Nanobody mutants against an Actinomadura hydrogenase maturation protease

The target is the hydrogenase maturation protease from Actinomadura: MTRSHPAARSGTVLVAGIGNVFNGDGGFGVEVARRLRRRPLPEGVDVTDFGIRSTDLMYALGADYRTVVLVEAAARGLVPGTVSLVEPVGGLGEAGHPLDPVRLAREDGRVPARTLLVACEPAERAAHPPWEMTLSRPVAAAVAEAVRLVEMLVARETGRLLAGTPA

The starting nanobody, numbered sequentially along the chain, is: DVQLVESGGGLVQAGGSLRLSCAASGFDPDVYLMYWGRQAPGKGREWVSGIDTDNGETAYAKSVKGRFTISRDNAKNTLYLQMNNLKPEDTALYYCARPTGPGGKDLYWGQGTQVTVSS

In silico complex, binder last:
């Protein structure tokens, strides 16, 4: 299989920002990804804001990335703003979502060697209008922590292959 | 230094159309989301539509989906809301908004433009 993404060698890493930016804390993963794109990253690291474009993510998961780091807000019963690293076996399970890009990529026979999830616990949504159109305060405060966590992860995943140099 | 100036509101008959504009200046290059919201008499603010100005994704409240279209000028400084098949329930003060401040956690609103839909 030939690579269809920017020129990168074996061991290429994808950071995928996922979420609905129009639904409050759902924008967490996209915000982290957009911040990362403006920062120096090791060679071989692609950062993409997928938003809610599940088909595009599915195709990206089918490319030759060695590691995919998914970044999104996910309710896991923790304190709002808590950043967690989750390493699901072979991909994320289906949890009430009929279209799951990781599951669909697996059904197509294309699965990254390693998939990681950096998740942030969203704040509870207020039961009343008006809606918050931005990240909640605890989730917004967690963005910097998540950026640093993803930087650490991608440096580790690329270090053997790229001999990265600090900026 | 942030300025959002809405225009294009007015009085229109039910079933009619209006196009709202939001002239924006002083944008932080780290800000990529723009919204339209509205506030009807006696109600709280309601999110109407949003656009990701970097990748072009759009979203709409259920009450306006299929009737309203958010877009932006290719010159990147003007946001539009095309409103078709207007209903009396669409009567409201319409304003544009954008995230601002560190991490986009604050929201800046324009002054708004009035839309009144008569039967």
């Amino acid at each position: 299989m030939t690579r269809s993404h920017p020129a990168a060698r074996s061991g290429t890493v994808l950071v995928a920002g996922i979420g609905n930016v129009f639904n409050g804390d759902g924008g967490f993963g996209v915000e982290v990804a957009r911040r990362l794109r403006r920062r120096p990253l090791p060679e071989g690291v692609d950062v993409t804001d997928f938003g809610i474009r599940s088909t595009d993510l599915m195709y990206a998961l089918g490319a030759d990335y060695r590691t995919v780091v998914l970044v999104e807000a996910a309710a896991r019963g923790l304190v709002p703003g808590t950043v967690s690293l989750v390493e699901p076996v072979g991909g994320l399970g289906e949890a009430g979502h009929p279209l799951d890009p990781v599951r669909l990529a697996r059904e197509d026979g294309r699965v990254p060697a390693r998939t990681l999830l950096v998740a942030c616990e969203p704040a509870e949504r207020a039961a009343h209008p008006p809606w918050e159109m931005t990240l909640s305060r605890p989730v917004a405060a967690a963005v910097a922590e998540a950026v640093r966590l993803v930087e650490m992860l991608v440096a580790r995943e690329t270090g053997r292959l790229l001999a990265g140099t600090p900026a | 230094d942030v300025q959002l100036v809405e225009s294009g509101g007015g009085l229109v008959q039910a079933g009619g159309s209006l196009r709202l504009s939001c002239a924006a200046s002083g944008f932080d290059p780290d800000v990529y989301l723009m919204y339209w919201g509205r506030q009807a008499p006696g109600k709280g603010r309601e999110w109407v539509s949003g656009i990701d100005t970097d990748n072009g994704e759009t979203a709409y409240a259920k009450s306006v989906k299929g009737r309203f279209t958010i877009s932006r000028d290719n010159a990147k400084n003007t946001l539009y809301l095309q409103m078709n098949n207007l209903k009396p329930e669409d009567t409201a003060l319409y304003y544009c908004a954008r995230p601002t401040g560190p991490g986009g956690k604050d929201l800046y609103w324009g002054q708004g433009t009035q839309v009144t839909v008569s039967s």

Every structure and outcome described here is a computed prediction, and none has been measured.

The first mutant puts glutamine in place of Asp54 and aspartate in place of Glu57, both in the binder's CDR2, and is expected to help greatly. The starting nanobody has no reliable placement on the target, but this one does. Gln54 lies against target Arg34 and hydrogen bonds to it. Asp57 rests on target Ile52, hydrogen bonds to its backbone and forms a salt bridge with target Arg53. The shorter acid may suit that loop better, though the mutations cannot be credited separately. This mutant becomes the parent sequence.

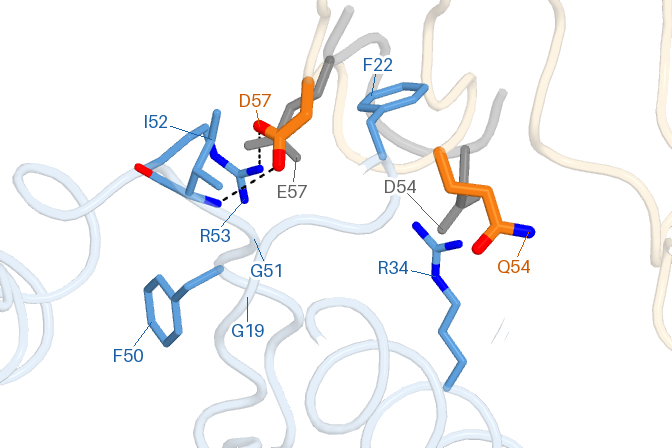
Aspartate in place of Glu57 and glutamine in place of Asp54 near target Arg34, Ile52 and Arg53, with old side chains gray, new ones orange and target residues blue. Each close-up shows one of several predicted models, with close polar atoms joined by dashes; a bond that most other predictions lack is treated as absent in the text.

In CDR1, histidine in place of Tyr32, glutamine in place of Leu33 and arginine in place of Tyr35 are expected to hurt badly. In the parent sequence, Tyr32 hydrogen bonds to target Glu31 and leans on target Arg34, Leu33 covers target Val21 and Phe22, and Tyr35 meets target Phe22 and Trp131. The mutant cannot be placed with confidence, plausibly because polar and charged groups make poor partners for that hydrophobic patch.

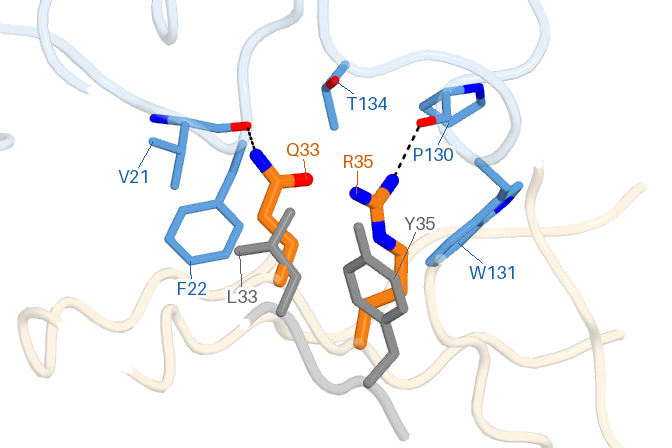
Arginine in place of Tyr35 and glutamine in place of Leu33, beside target Val21, Phe22 and Trp131.

Asparagine in place of Gly50 with aspartate in place of Asn55, both in CDR2, is also expected to hurt a great deal. Gly50 only grazes target Phe22, while Asn55 hydrogen bonds to target Asp49 and makes a backbone hydrogen bond with target Arg53. No convincing complex emerges. Aspartate would set one carboxylate against another at target Asp49, although added bulk at binder position 50 could also matter.

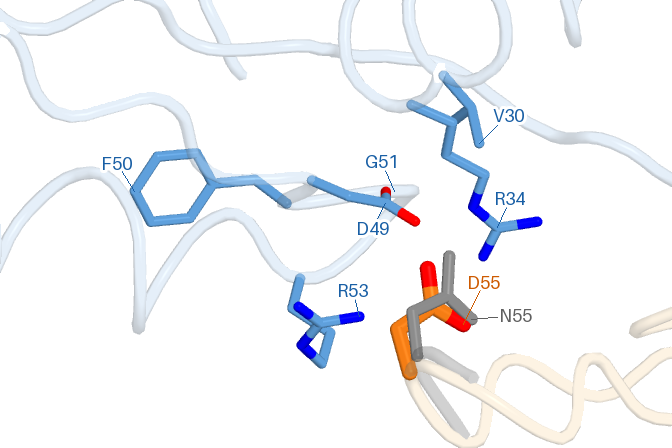
Aspartate in place of Asn55, laid onto the parent pose near target Asp49 and Arg53.

The next mutant has valine in place of Leu33, serine in place of Asp52 and proline in place of Asp57, a combination expected to hurt severely. In the parent, binder Asp52 touches target Val21 and pairs with target Arg34, but sits near the like charge of target Asp49. The mutant has no dependable pose. Proline cannot reproduce the polar contacts of Asp57, and valine has less reach than leucine, but no single mutation can be blamed.

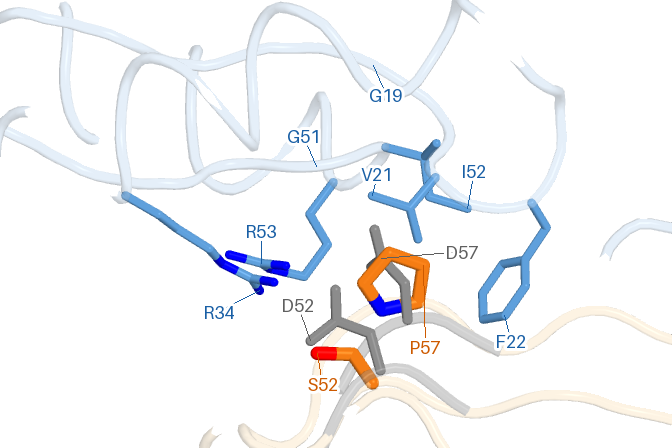
Proline in place of Asp57 and serine in place of Asp52, overlaid on the parent pose with target Val21, Arg34, Ile52 and Arg53.

Histidine in place of Tyr32 and arginine in place of Tyr35, now with glutamate in place of Thr58 in CDR2, are expected to hurt sharply. His32 still lies against target Arg34 but loses the hydrogen bond to target Glu31. Arg35 leaves target Phe22 and Trp131 for Met133, and Glu58 only brushes target Ile52. Framework Trp47 gains contact with target Phe22, while binder Asp52 and Gln54 lose their packing on target Val21 and Arg34, respectively. The tyrosines may therefore help seat CDR2 as well.

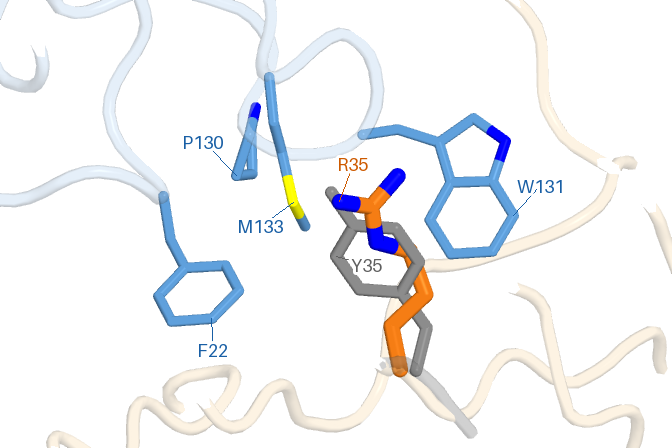
Arginine in place of Tyr35 among target Phe22, Trp131 and Met133.

Glutamate in place of Asp57, together with phenylalanine in place of Leu107 in CDR3, is expected to hurt heavily. Both mutations keep the character of the side chain, yet the docking becomes uncertain. Asp57 fits against target Ile52 and Leu107 against target Trp131, so either site may have little room for a larger residue.

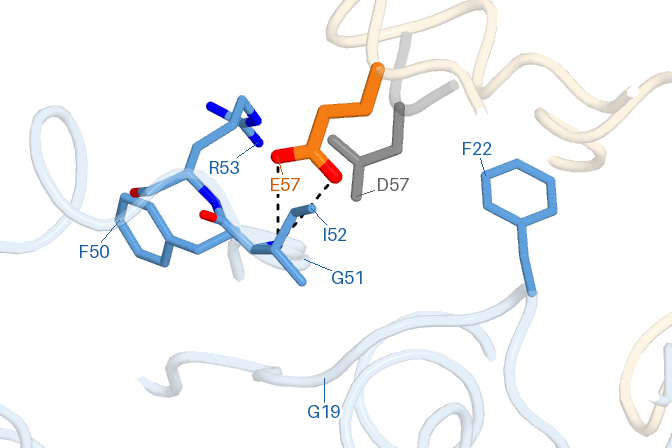
Glutamate in place of Asp57 beside target Ile52 and Arg53.

With glutamine in place of Tyr35 and serine in place of Asn55, the change is again expected to hurt greatly, and no clear binding mode remains. Glutamine removes the ring that meets target Phe22 and Trp131, and serine may be too short to reach target Asp49.

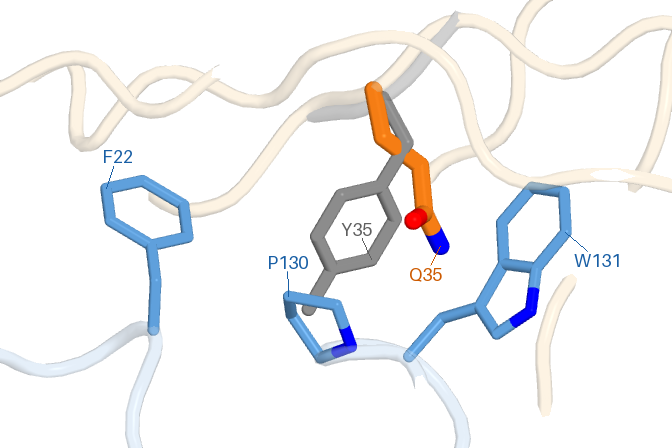
Glutamine in place of Tyr35, set on the parent pose by target Phe22, Pro130 and Trp131.

Putting aspartate in place of Gln54 and leucine in place of Asn55 is expected to hurt badly. The parent's neighbouring amides hydrogen bond to target Arg34 and Asp49, and the mutant lacks a trustworthy placement. A leucine side chain cannot hydrogen bond, and aspartate may bring unwelcome charge toward target Asp49.

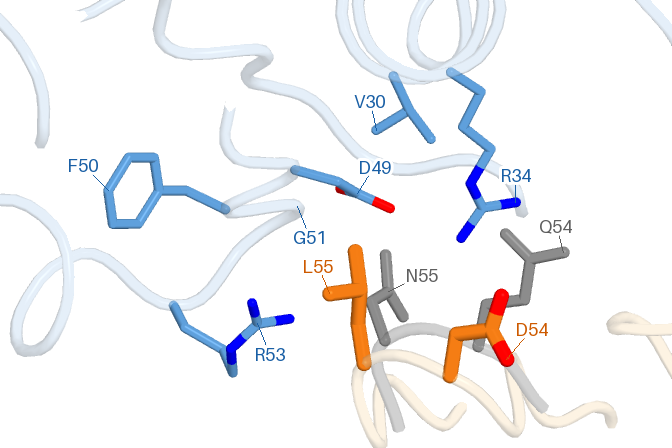
Leucine in place of Asn55 and aspartate in place of Gln54, laid onto the parent pose near target Arg34 and Asp49.

A mutant with arginine in place of Leu33, glutamate in place of Gly50 and tyrosine in place of Ile51 is expected to hurt severely. Leu33 sits on target Val21 and Phe22, and the two CDR2 residues skim that same phenylalanine. Crowding charges around a nonpolar ring is a likely reason that the complex is no longer well defined.

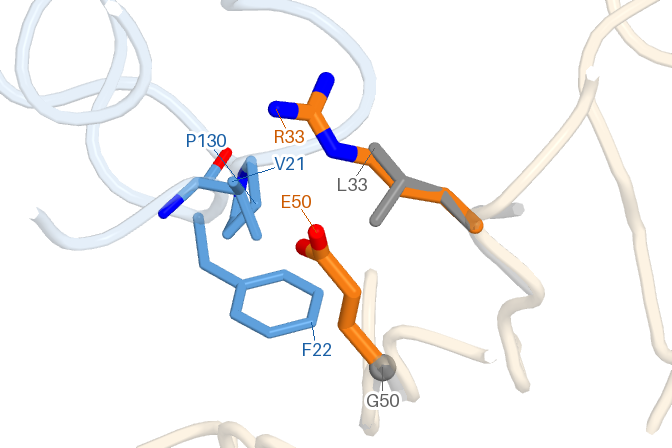
Arginine in place of Leu33 and glutamate in place of Gly50, superimposed on the parent pose with target Val21 and Phe22.

Tryptophan in place of Tyr35 and tyrosine in place of Ala59 in CDR2 are expected to hurt a great deal. Both original residues press against target Phe22, and the mutant finds no reliable seat. Since these replacements are aromatic, the trouble may be size more than polarity.

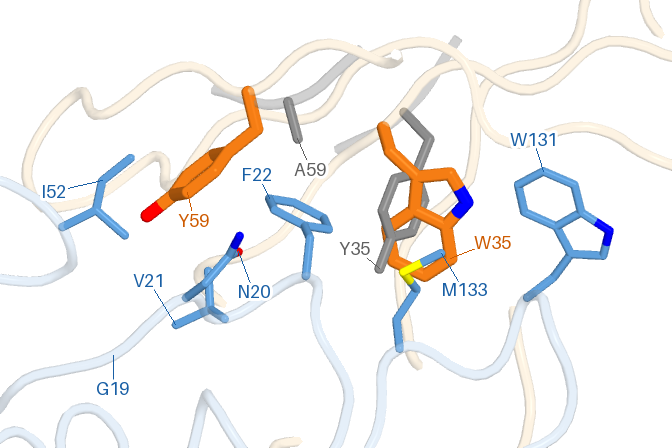
Tyrosine in place of Ala59 and tryptophan in place of Tyr35, with target Phe22, Ile52 and Trp131.

Next come tyrosine in place of Leu33 and histidine in place of Ile51, which are expected to hurt substantially. Tyr33 keeps the contact with target Val21 but gives up target Phe22, which His51, like the isoleucine, hardly reaches. The lost packing is the visible difference, though it may not explain so large a penalty.

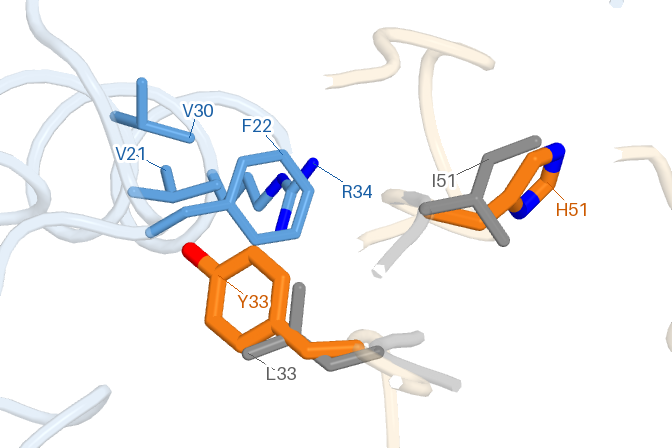
Tyrosine in place of Leu33 and histidine in place of Ile51 near target Val21 and Phe22.

Phenylalanine in place of Leu33, joined in CDR3 by phenylalanine in place of Gly103 and asparagine in place of Leu107, is expected to hurt heavily. The mutations remove the leucines that cover target Val21, Phe22 and Trp131, and add bulk where glycine just grazes target Thr134. Poorer hydrophobic fit is plausible, but the pose is too uncertain to show it.

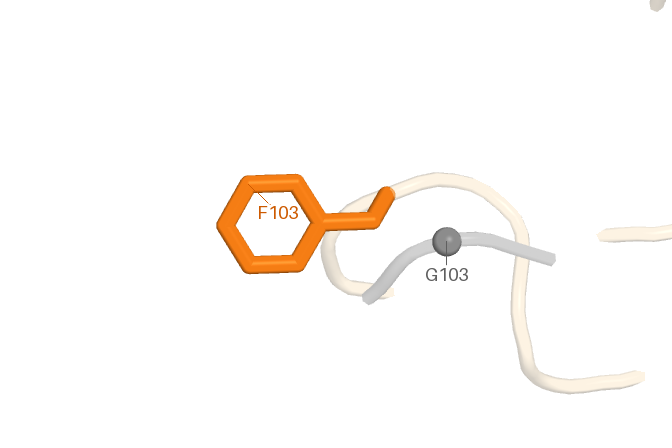
Phenylalanine in place of Gly103, laid onto the parent pose, with no target residue close enough to draw.

Tyrosine in place of both Gln54 and Asn55 is expected to hurt sharply, leaving no credible docking. Large rings probably cannot match the hydrogen bond geometry that the amides have with target Arg34 and Asp49.

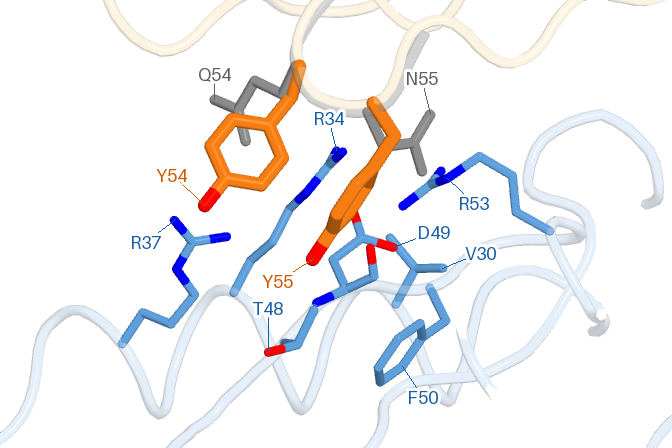
Tyrosines in place of Gln54 and Asn55, overlaid on the parent pose near target Arg34, Asp49 and Arg53.

Combining phenylalanine in place of Asp30 in CDR1, serine in place of Asp57 and leucine in place of Gly103 is expected to hurt greatly. The parent's Asp30 and Asp57 form salt bridges with target Arg38 and Arg53, respectively. Losing that charge pairing could explain why the mutant's position is unresolved, as could replacing a flexible CDR3 glycine.

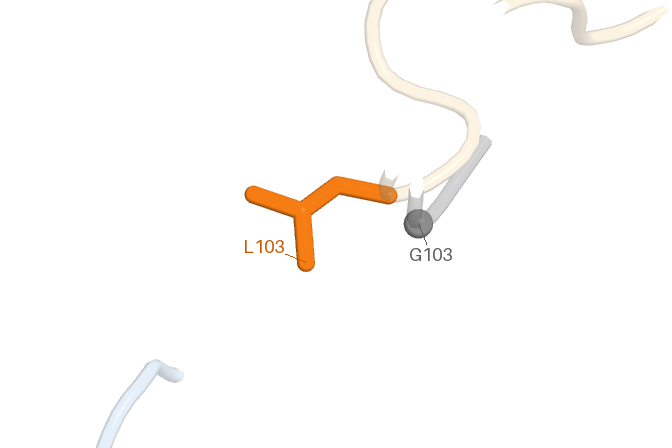
Leucine in place of Gly103, set on the parent pose, with no target residue near enough to show.

Serine in place of each of Asp52, Gly104 and Asp106 is expected to help. In CDR2, Ser52 only brushes target Val21 and Phe22. It gives up the salt bridge to target Arg34, but also removes a negative charge from beside target Asp49. Binder Asp30 now pairs with that arginine, Gln54 hydrogen bonds to target Asp49, and Tyr32 gains packing on target Val30. In CDR3, position 104 still just skims target Thr134, and position 106 has no lasting contact before or after. Relief of repulsion is a reasonable reading, but Ser52 is never tested alone, and it also appears in the poor mutant with Val33 and Pro57. All three serines are kept.

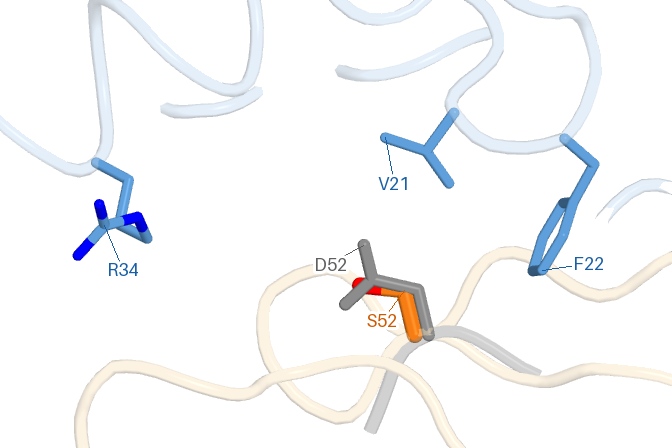
Serine in place of Asp52 beside target Val21, Phe22 and Arg34.

The best design overall carries Ser52, Gln54, Asp57, Ser104 and Ser106. It is predicted to be far better than the start, with moderate confidence in its interface.

Its sequence is: DVQLVESGGGLVQAGGSLRLSCAASGFDPDVYLMYWGRQAPGKGREWVSGISTQNGDTAYAKSVKGRFTISRDNAKNTLYLQMNNLKPEDTALYYCARPTGPGSKSLYWGQGTQVTVSS

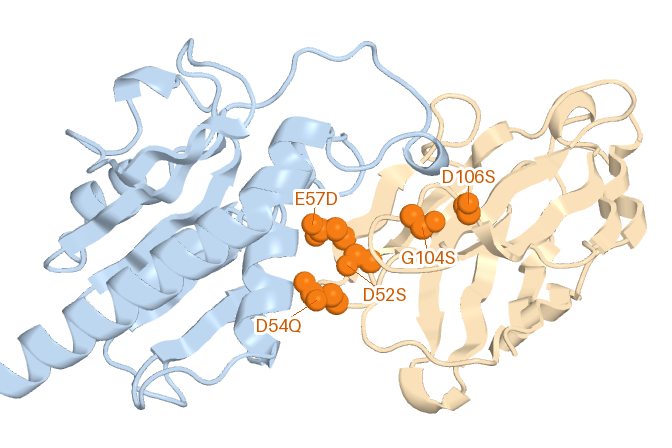
The whole final complex, with the target pale blue, the binder pale orange and side chains that differ from the start as orange spheres.

The predictions favor a binder that covers the target's hydrophobic patch with closely sized side chains. Binder Leu33, Tyr35 and Ala59 surround target Phe22, with Leu33 also reaching target Val21. Binder Tyr35, Leu107 and the framework's Trp47 and Trp109 gather around target Trp131.

On the polar side, they favor an acid at binder position 30 for target Arg34 and Arg38, tyrosine at 32 for target Val30 and Glu31, neutral amides at 54 and 55 for target Asp49, and aspartate at 57 for the backbone of target Ile52. A small neutral residue appears to suit binder position 52.

They disfavor charge or extra bulk around target Phe22, acids close to target Asp49, and large hydrophobic residues in place of the CDR2 amides. Because every mutant changes several residues at once, each of these preferences is an inference from combinations.